The antibody Fv covered a mostly helical surface of the DUF465 domain-containing protein from Rhodobacterales, where leucines, an alanine and a phenylalanine lay among charged side chains, next to a short loop.

Target sequence: MWRTLPMAEMMHEIADDFPEFADKLTTMREADTGFAEKLAEYDLLNKKVIEAETREKPTHHFREEALKKKRALLKDEIYTVLSA

Starting design: VH: QVQLVQSGAEVKKPGSSVKVSCKASGYFSDLDYYSWVRQAPGQGLEWMGTIIPMLGTANYAQKFQGRVTITADKSTSTAYMELSSLRSEDTAVYYCARANWGYSSDAAFDYWGQGTTVTVSS VL: QSVLTQPPSASGTPGQRVTISCSGSSSNFGDSDFNWYQQLPGTAPKLLIYDNNKRPRGVPDRFSGSKSGTSASLAISGLQSEDEADYYCAADDDSSETVVFGGGIKLTVL

In silico complex, binder last:
């Protein structure tokens, strides 16, 4: 049986994944427009994945698969920028 | 701004196949969809299938399952629709269209190609 | 195959407000978002409304959309002669993971 988690418990800011870069995340979000846009794209992707996983919005399974794959790739790109 | 440009009109005999191309230019996310929609003369819009280039897999309307193949080539930003075992009732204008990944619906096509007329006659 | 039903035609006079409807079954479309297209003769369809009530850039605000259950409506206020066209609704069929278009409605501006 599917178990639906509350949206708030599943919402996960990118900063929670990279606590060691919290200060740099804040600084670069304010200073680098391109990086800020990348973070905003990640947040939108994450919202759509959570909506699909919690059944809040019906989502075709190949769309859900594509969203999850892109979120993982974008997270890696963000890490690469933060760790440079 | 996205532009979708399709291959030219085709005249085909019954029993043959047709392959229509759709080249995208401008911004096109690898999460955006290519969808194929046809319209027979005097008739409404009919969805055929959708591909997400990132996955390389396509989803088809039941009516066309087994006769249609939709592919995408990410390196050329081009999608293809091939329809086999053509019949006279396949005479139609074939459109490619883009669905924006940021929309909630997979049925929201914000850019359309110019259409490709396929005529099936003996 | 699931179906979105639209009346075959509608009409109005310049300056009027007209409403065009679209409906489907709750089992297939109960949680679906509805989209609307305008098609002028000899041209590709143009997206007017997406996700029930949102307008793409460049679509005038006299076009509006709404949804109630599995029924969707397109409203056109300040009707103009250039609004004479075919109008299609479209939505996801949640049970089959496919896209469905309504049969279309011809709007005549008298």
């Amino acid at each position: 049986m599917w178990r639906t988690l509350p949206m708030a418990e599943m919402m996960h800011e990118i900063a929670d994944d990279f606590p060691e870069f919290a200060d740099k995340l804040t600084t670069m979000r304010e200073a680098d427009t391109g990086f800020a846009e990348k973070l905003a794209e990640y947040d939108l992707l994450n919202k759509k994945v959570i909506e699909a996983e919690t059944r809040e919005k019906p989502t075709h399974h190949f769309r859900e698969e594509a969203l999850k794959k892109k979120r993982a790739l974008l997270k890696d790109e963000i890490y690469t920028v933060l760790s440079a | 701004q996205v532009q979708l440009v399709q291959s030219g009109a085709e005249v085909k005999k019954p029993g043959s196949s047709v392959k229509v191309s759709c080249k995208a230019s401008g911004y096109f996310s690898d999460l955006d969809y290519y969808s194929w929609v046809r319209q027979a003369p005097g008739q409404g819009l009919e969805w055929m299938g959708t591909i997400i280039p990132m996955l390389g897999t396509a989803n088809y309307a039941q009516k066309f399952q087994g006769r249609v193949t939709i592919t995408a080539d990410k390196s050329t930003s081009t999608a293809y629709m091939e329809l086999s075992s053509l019949r006279s009732e396949d005479t139609a204008v074939y459109y490619c269209a883009r669905a924006n990944w940021g929309y909630s619906s997979d049925a929201a096509f914000d850019y359309w190609g110019q259409g490709t007329t396929v005529t099936v006659s003996s | 195959q699931s179906v979105l039903t639209q009346p075959p035609s509608a009409s109005g006079t310049p300056g009027q407000r007209v409403t065009i409807s679209c409906s489907g079954s709750s089992s297939n479309f109960g949680d679906s978002d509805f989209n609307w297209y305008q098609q002028l003769p000899g041209t590709a369809p143009k997206l007017l409304i997406y996700d029930n009530n949102k307008r793409p850039r460049g679509v005038p605000d006299r076009f509006s959309g709404s949804k109630s259950g599995t029924s969707a409506s397109l409203a056109i206020s300040g009707l103009q002669s250039e609004d004479e066209a075919d109008y299609y609704c479209a939505a996801d069929d949640d049970s089959s993971e496919t896209v469905v278009f309504g049969g279309g409605i011809k709007l005549t501006v008298l």

All structures and outcomes here were computed, so each verdict reflects a predicted interface and not a laboratory measurement. Binder residues are marked VH or VL, unmarked residues belong to the target, and numbering is sequential along each chain. Each step was built on the template, the best design up to that point.

Step 1, VL D to S at position 92 with VL T to S at position 98, was predicted to be harmless, leaving the ranking about level. In CDR-L3, VL D92 had rested against H60, which its replacement only grazed, and VL S98 made no lasting contact. The salt bridge from VH D106 to R63 disappeared, while VH M54 reached L73. The template stayed unchanged.

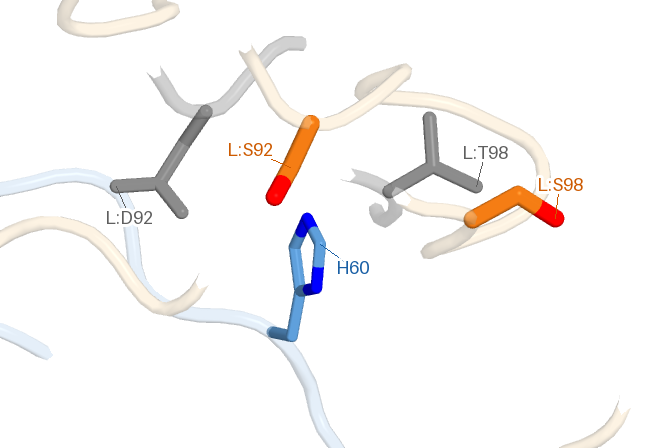
VL D to S at position 92 and T to S at position 98 near H60, with old side chains gray, new ones orange and target residues blue. In every panel, a dashed line is a polar contact in that particular model; the description keeps to bonds found in a majority of the models.

Step 2 combined VH L to W at position 55 with VL D to E at position 33 and was predicted to be harmful. VH L55 had lain against F62, E65 and A66, and VL D33 had paired with K57. The rejected variant could not be placed reliably, so crowding by tryptophan was only a possibility.

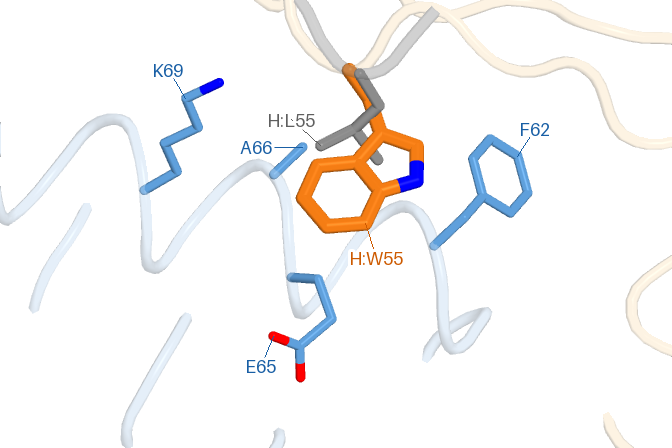
VH L to W at position 55, with F62, E65, A66 and K69.

In step 3, VH G to W at position 102 and VH S to Q at position 104 were predicted to be harmless but no improvement. The tryptophan kept the backbone hydrogen bond to K48 and leaned on L44, K47 and K48, while the glutamine bonded to E51. VH W101 lost L44, however, perhaps offsetting these gains. Neither mutation was kept.

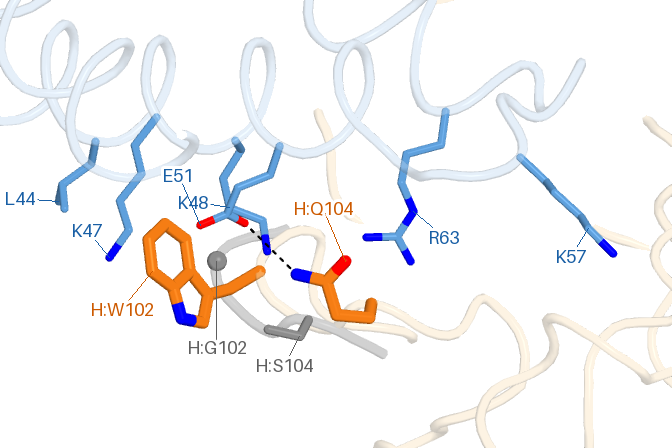
VH G to W at position 102 and S to Q at position 104, with L44, K47, K48 and E51.

Step 4 brought VH Y to H at position 103 and VL D to S at position 33, with a neutral prediction. VH H103 still bonded to R63 through the backbone, which needs no particular side chain. The serine gave up the K57 salt bridge, suggesting that it was dispensable. The template stood.

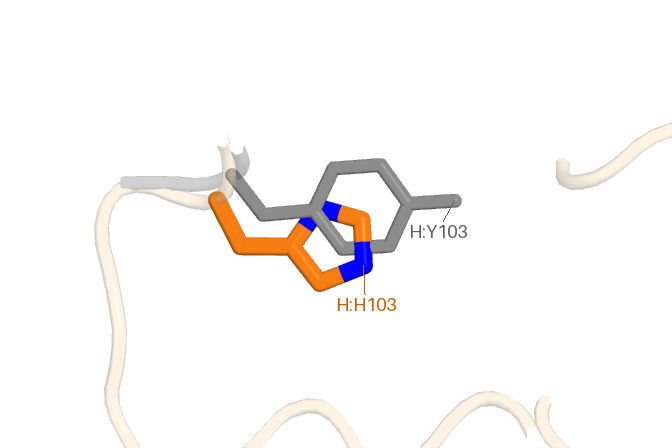
VH Y to H at position 103.

The prediction for step 5, VH M to E at position 54 with VH D to H at position 106, was harmful. VH M54 had lain along K69 and K70, while VH D106 had hydrogen-bonded to H60 and formed a salt bridge with R63. Removing that charge pair may have hurt, but the discarded variant gave no dependable structure.

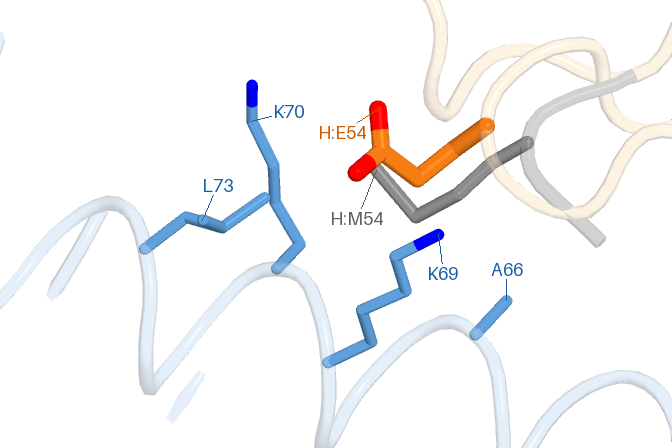
VH M to E at position 54, with K69, K70 and L73.

Step 6, VH Y to P at position 33 with VL E to D at position 97, was predicted to be helpful. Proline abandoned the tyrosine's hydrogen bond and packing with R63, but VH I52 now met R63, VH T50 met F62 and VH M54 met L73. The shorter VL D97 stayed against H60 and H61 and kept the bond to the H61 backbone, though not to its side chain. Removing the ring may have let CDR-H2 settle closer, but the credit could not be divided. Both mutations entered the template.

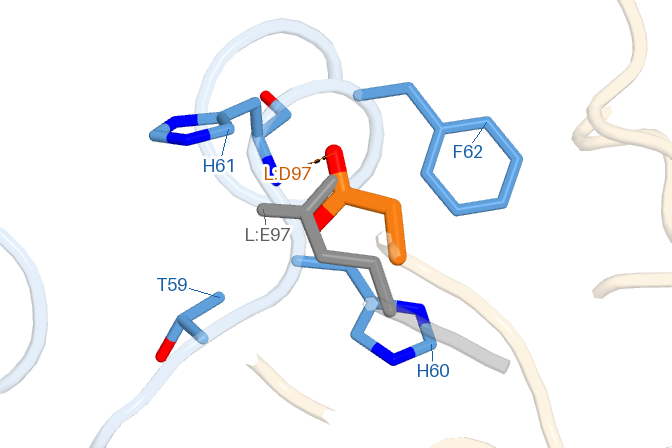
VL E to D at position 97, with H60, H61 and F62.

Step 7 paired VH L to Y at position 31 with VL D to Y at position 97 and was predicted to be very harmful. The leucine had nestled among A66, L67 and K70, and the aspartate had held the H61 backbone. Tyrosine may have been too bulky at either site, though no trustworthy pose emerged. Both were dropped.

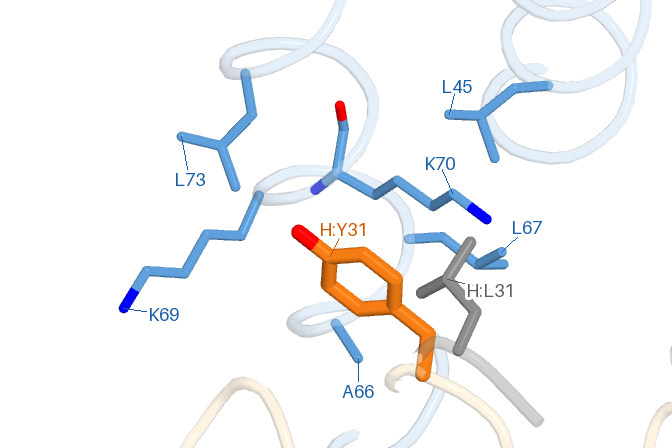
VH L to Y at position 31, with A66, L67 and K70.

In step 8, VL D to K at position 97 and VL T to N at position 98 came out as harmful in the prediction. Lysine touched T59 and H60 but lost the H61 backbone bond, plausibly because its side chain cannot accept a hydrogen bond. The backbone bond between VL T98 and H60 also vanished. The template was retained.

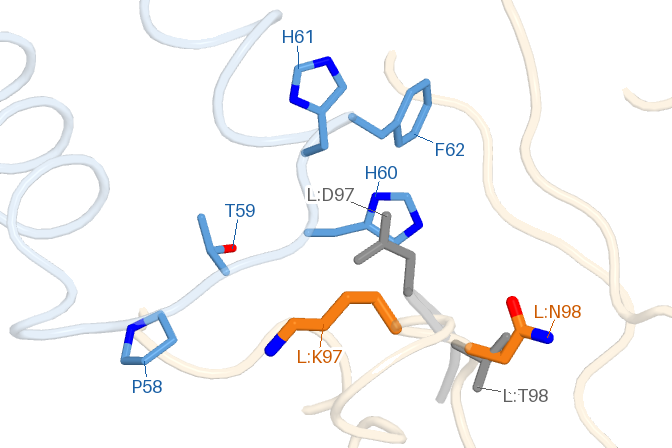
VL D to K at position 97 and T to N at position 98, with T59, H60 and H61.

For step 9, VH L to Y at position 31 with VH S to K at position 104, the predicted harm was large. VH S104 had only brushed K48, K57 and R63, whose positive charges might repel a lysine. The rejected complex was too uncertain to interpret, but a second steep fall with VH Y31 cast suspicion on that ring.

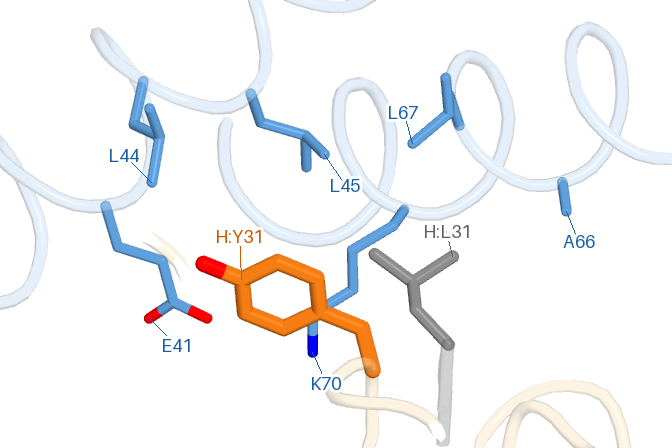
VH L to Y at position 31, with L44, L45, A66 and L67.

Step 10, VH M to L at position 54 with VL V to G at position 99, was predicted to be harmless, with no gain. Leucine stayed on K69 and K70, trading the L73 contact for a backbone hydrogen bond to K69, and VL V99 had hardly reached H60. Either nonpolar side chain seemed to suit the lysines' hydrocarbon stems. The template did not change.

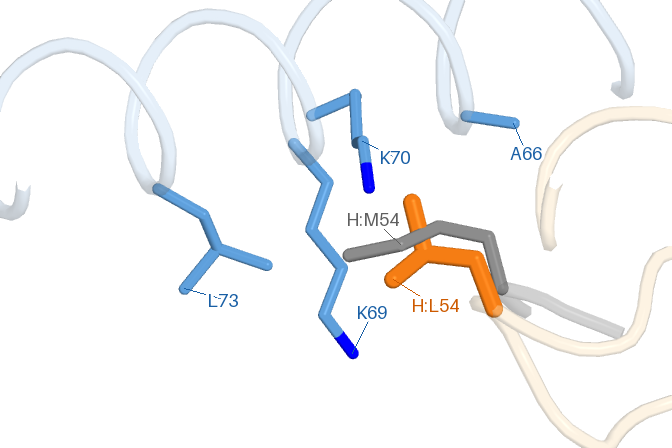
VH M to L at position 54, with K69, K70 and L73.

Step 11 introduced VH T to R at position 50 and VH D to E at position 110, a pair predicted to be harmful and not kept. Arginine lost the threonine's contact with F62, and VH D106 came away from H60. VH position 110 had no steady target contact either way, making the long, charged arginine the likelier cause.

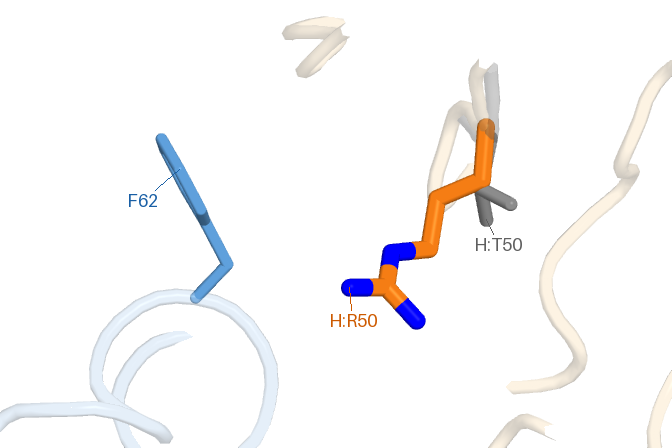
VH T to R at position 50, with F62.

Step 12, VH L to V at position 55 with VL T to E at position 98, was predicted to be harmful. Valine kept A66 but apparently lacked the reach for F62 and E65. Glutamate merely skimmed H60, where threonine had made a backbone bond. Either loss could have mattered, and the pair was set aside.

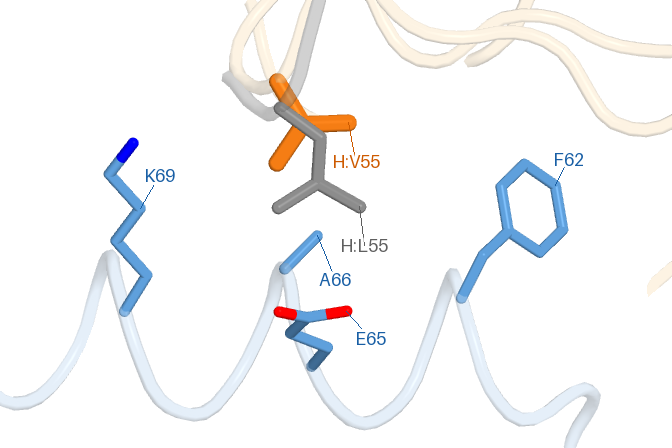
VH L to V at position 55, with F62, E65 and A66.

In step 13, VL D to M at position 31 and VL D to Y at position 97 were predicted to do harm. Methionine preserved the contact with P58. Tyrosine lay across P58, T59 and H60 without bonding to H61, and VH D106 lost H60. This again suggested that VL position 97 suited an acid, which the template kept.

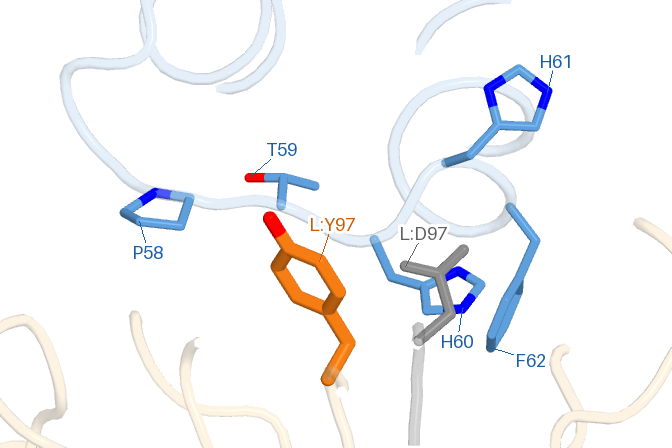
VL D to Y at position 97, with P58, T59, H60 and H61.

Step 14 joined VH W to F at position 101 with VL T to E at position 98, and the predicted effect was harmful. Tryptophan had spanned L44, L45, K48 and L67, whereas the smaller ring missed K48 and L67. VL E98 left H60 and VL D97 lost its H61 backbone bond, so ring size alone could not be blamed. Neither mutation advanced.

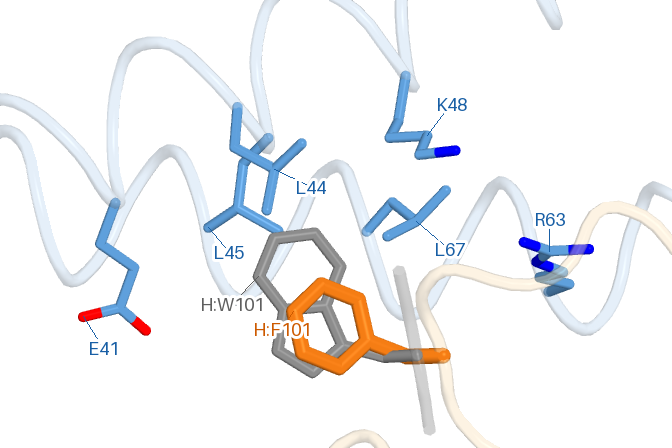
VH W to F at position 101, with L44, L45, K48 and L67.

Step 15, VH L to F at position 55 with VH N to L at position 59, was predicted to be severely harmful. Both original CDR-H2 residues had pressed against F62. A rigid ring may have fitted poorly there, but the discarded variant had no reliable placement to confirm it.

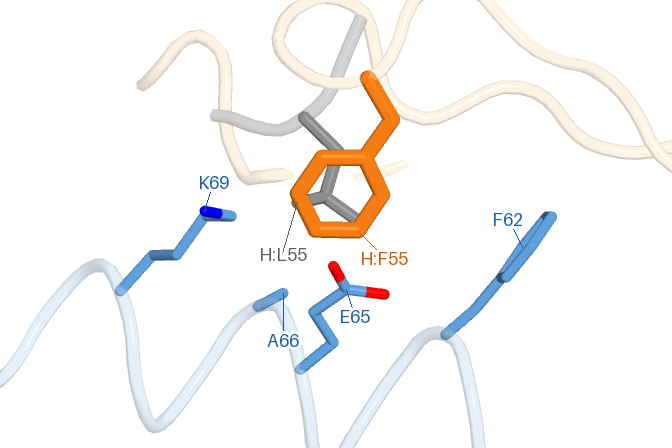
VH L to F at position 55, with F62, E65 and A66.

In step 16, VH G to L at position 102 and VL D to N at position 94 were predicted to be helpful. Leucine simply kept the backbone bond to K48. VL D94 had scarcely met P58, but asparagine bonded to the backbones of P58 and H60 and rested on T59 and H60. An amide can donate hydrogen bonds where a carboxylate cannot, which may explain the gain, although VH D106 and VL T98 lost their bonds to H60. Both mutations were carried forward.

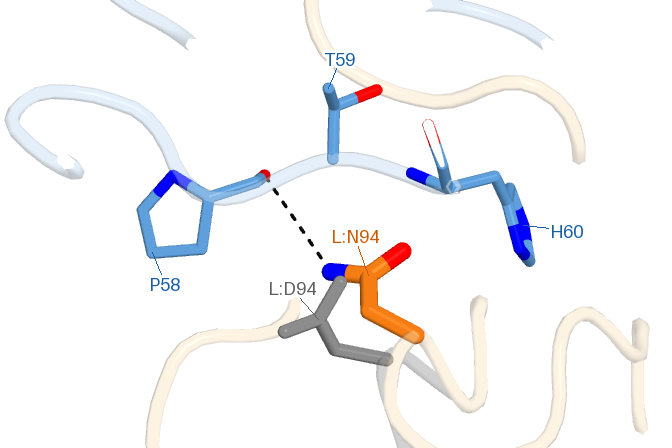
VL D to N at position 94, with P58, T59 and H60.

Step 17, VH L to I at position 31 with VH P to A at position 33, was predicted to be helpful. Isoleucine kept A66 and K70, released L67 and gained a backbone bond to R63, which alanine lightly touched. VH W101 reached E41, while it and VH Y103 lost their backbone bonds to R63. These exchanges did not clearly explain the improvement. Both mutations joined the template.

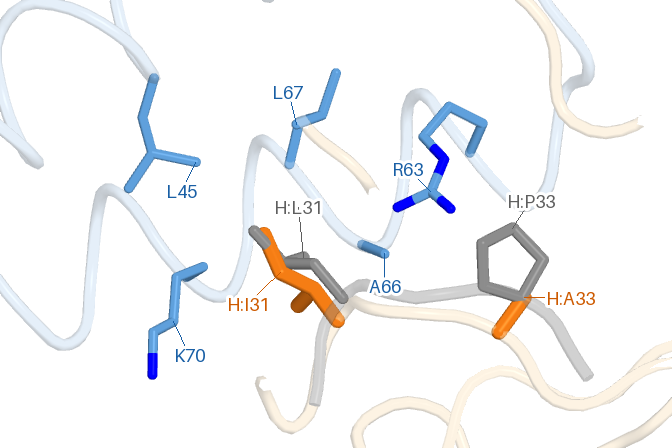
VH L to I at position 31 and P to A at position 33, with R63, A66 and K70.

That design was the best overall, with a confidently predicted interface that ranked far above the start. It carried VH I31, VH A33, VH L102, VL N94 and VL D97.

Final design: VH: QVQLVQSGAEVKKPGSSVKVSCKASGYFSDIDAYSWVRQAPGQGLEWMGTIIPMLGTANYAQKFQGRVTITADKSTSTAYMELSSLRSEDTAVYYCARANWLYSSDAAFDYWGQGTTVTVSS VL: QSVLTQPPSASGTPGQRVTISCSGSSSNFGDSDFNWYQQLPGTAPKLLIYDNNKRPRGVPDRFSGSKSGTSASLAISGLQSEDEADYYCAADDNSSDTVVFGGGIKLTVL

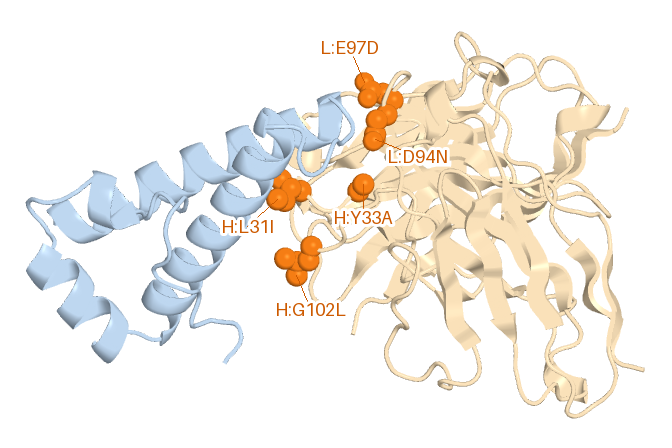
The final complex, with the target pale blue, the binder pale orange and side chains that differ from the start as orange spheres.

On the helices, the predictions favored a broad aromatic side chain, VH W101, across L44, L45, K48 and L67. They also favored medium-sized nonpolar residues at VH positions 31, 52, 54 and 55 along the face from F62 to K70, with the acids VH D30 and VH D106 paired to K70 and R63. From P58 to H61, they preferred short polar groups able to bond to the target's backbone, namely an amide at VL position 94 and an acid at VL position 97.

Because mutations came in pairs, single-residue preferences remained inferences. With that caution, the predictions argued against tyrosine at VH position 31, arginine at VH position 50, rings or valine at VH position 55, a smaller ring at VH position 101, lysine or tyrosine at VL position 97, and glutamate at VL position 98.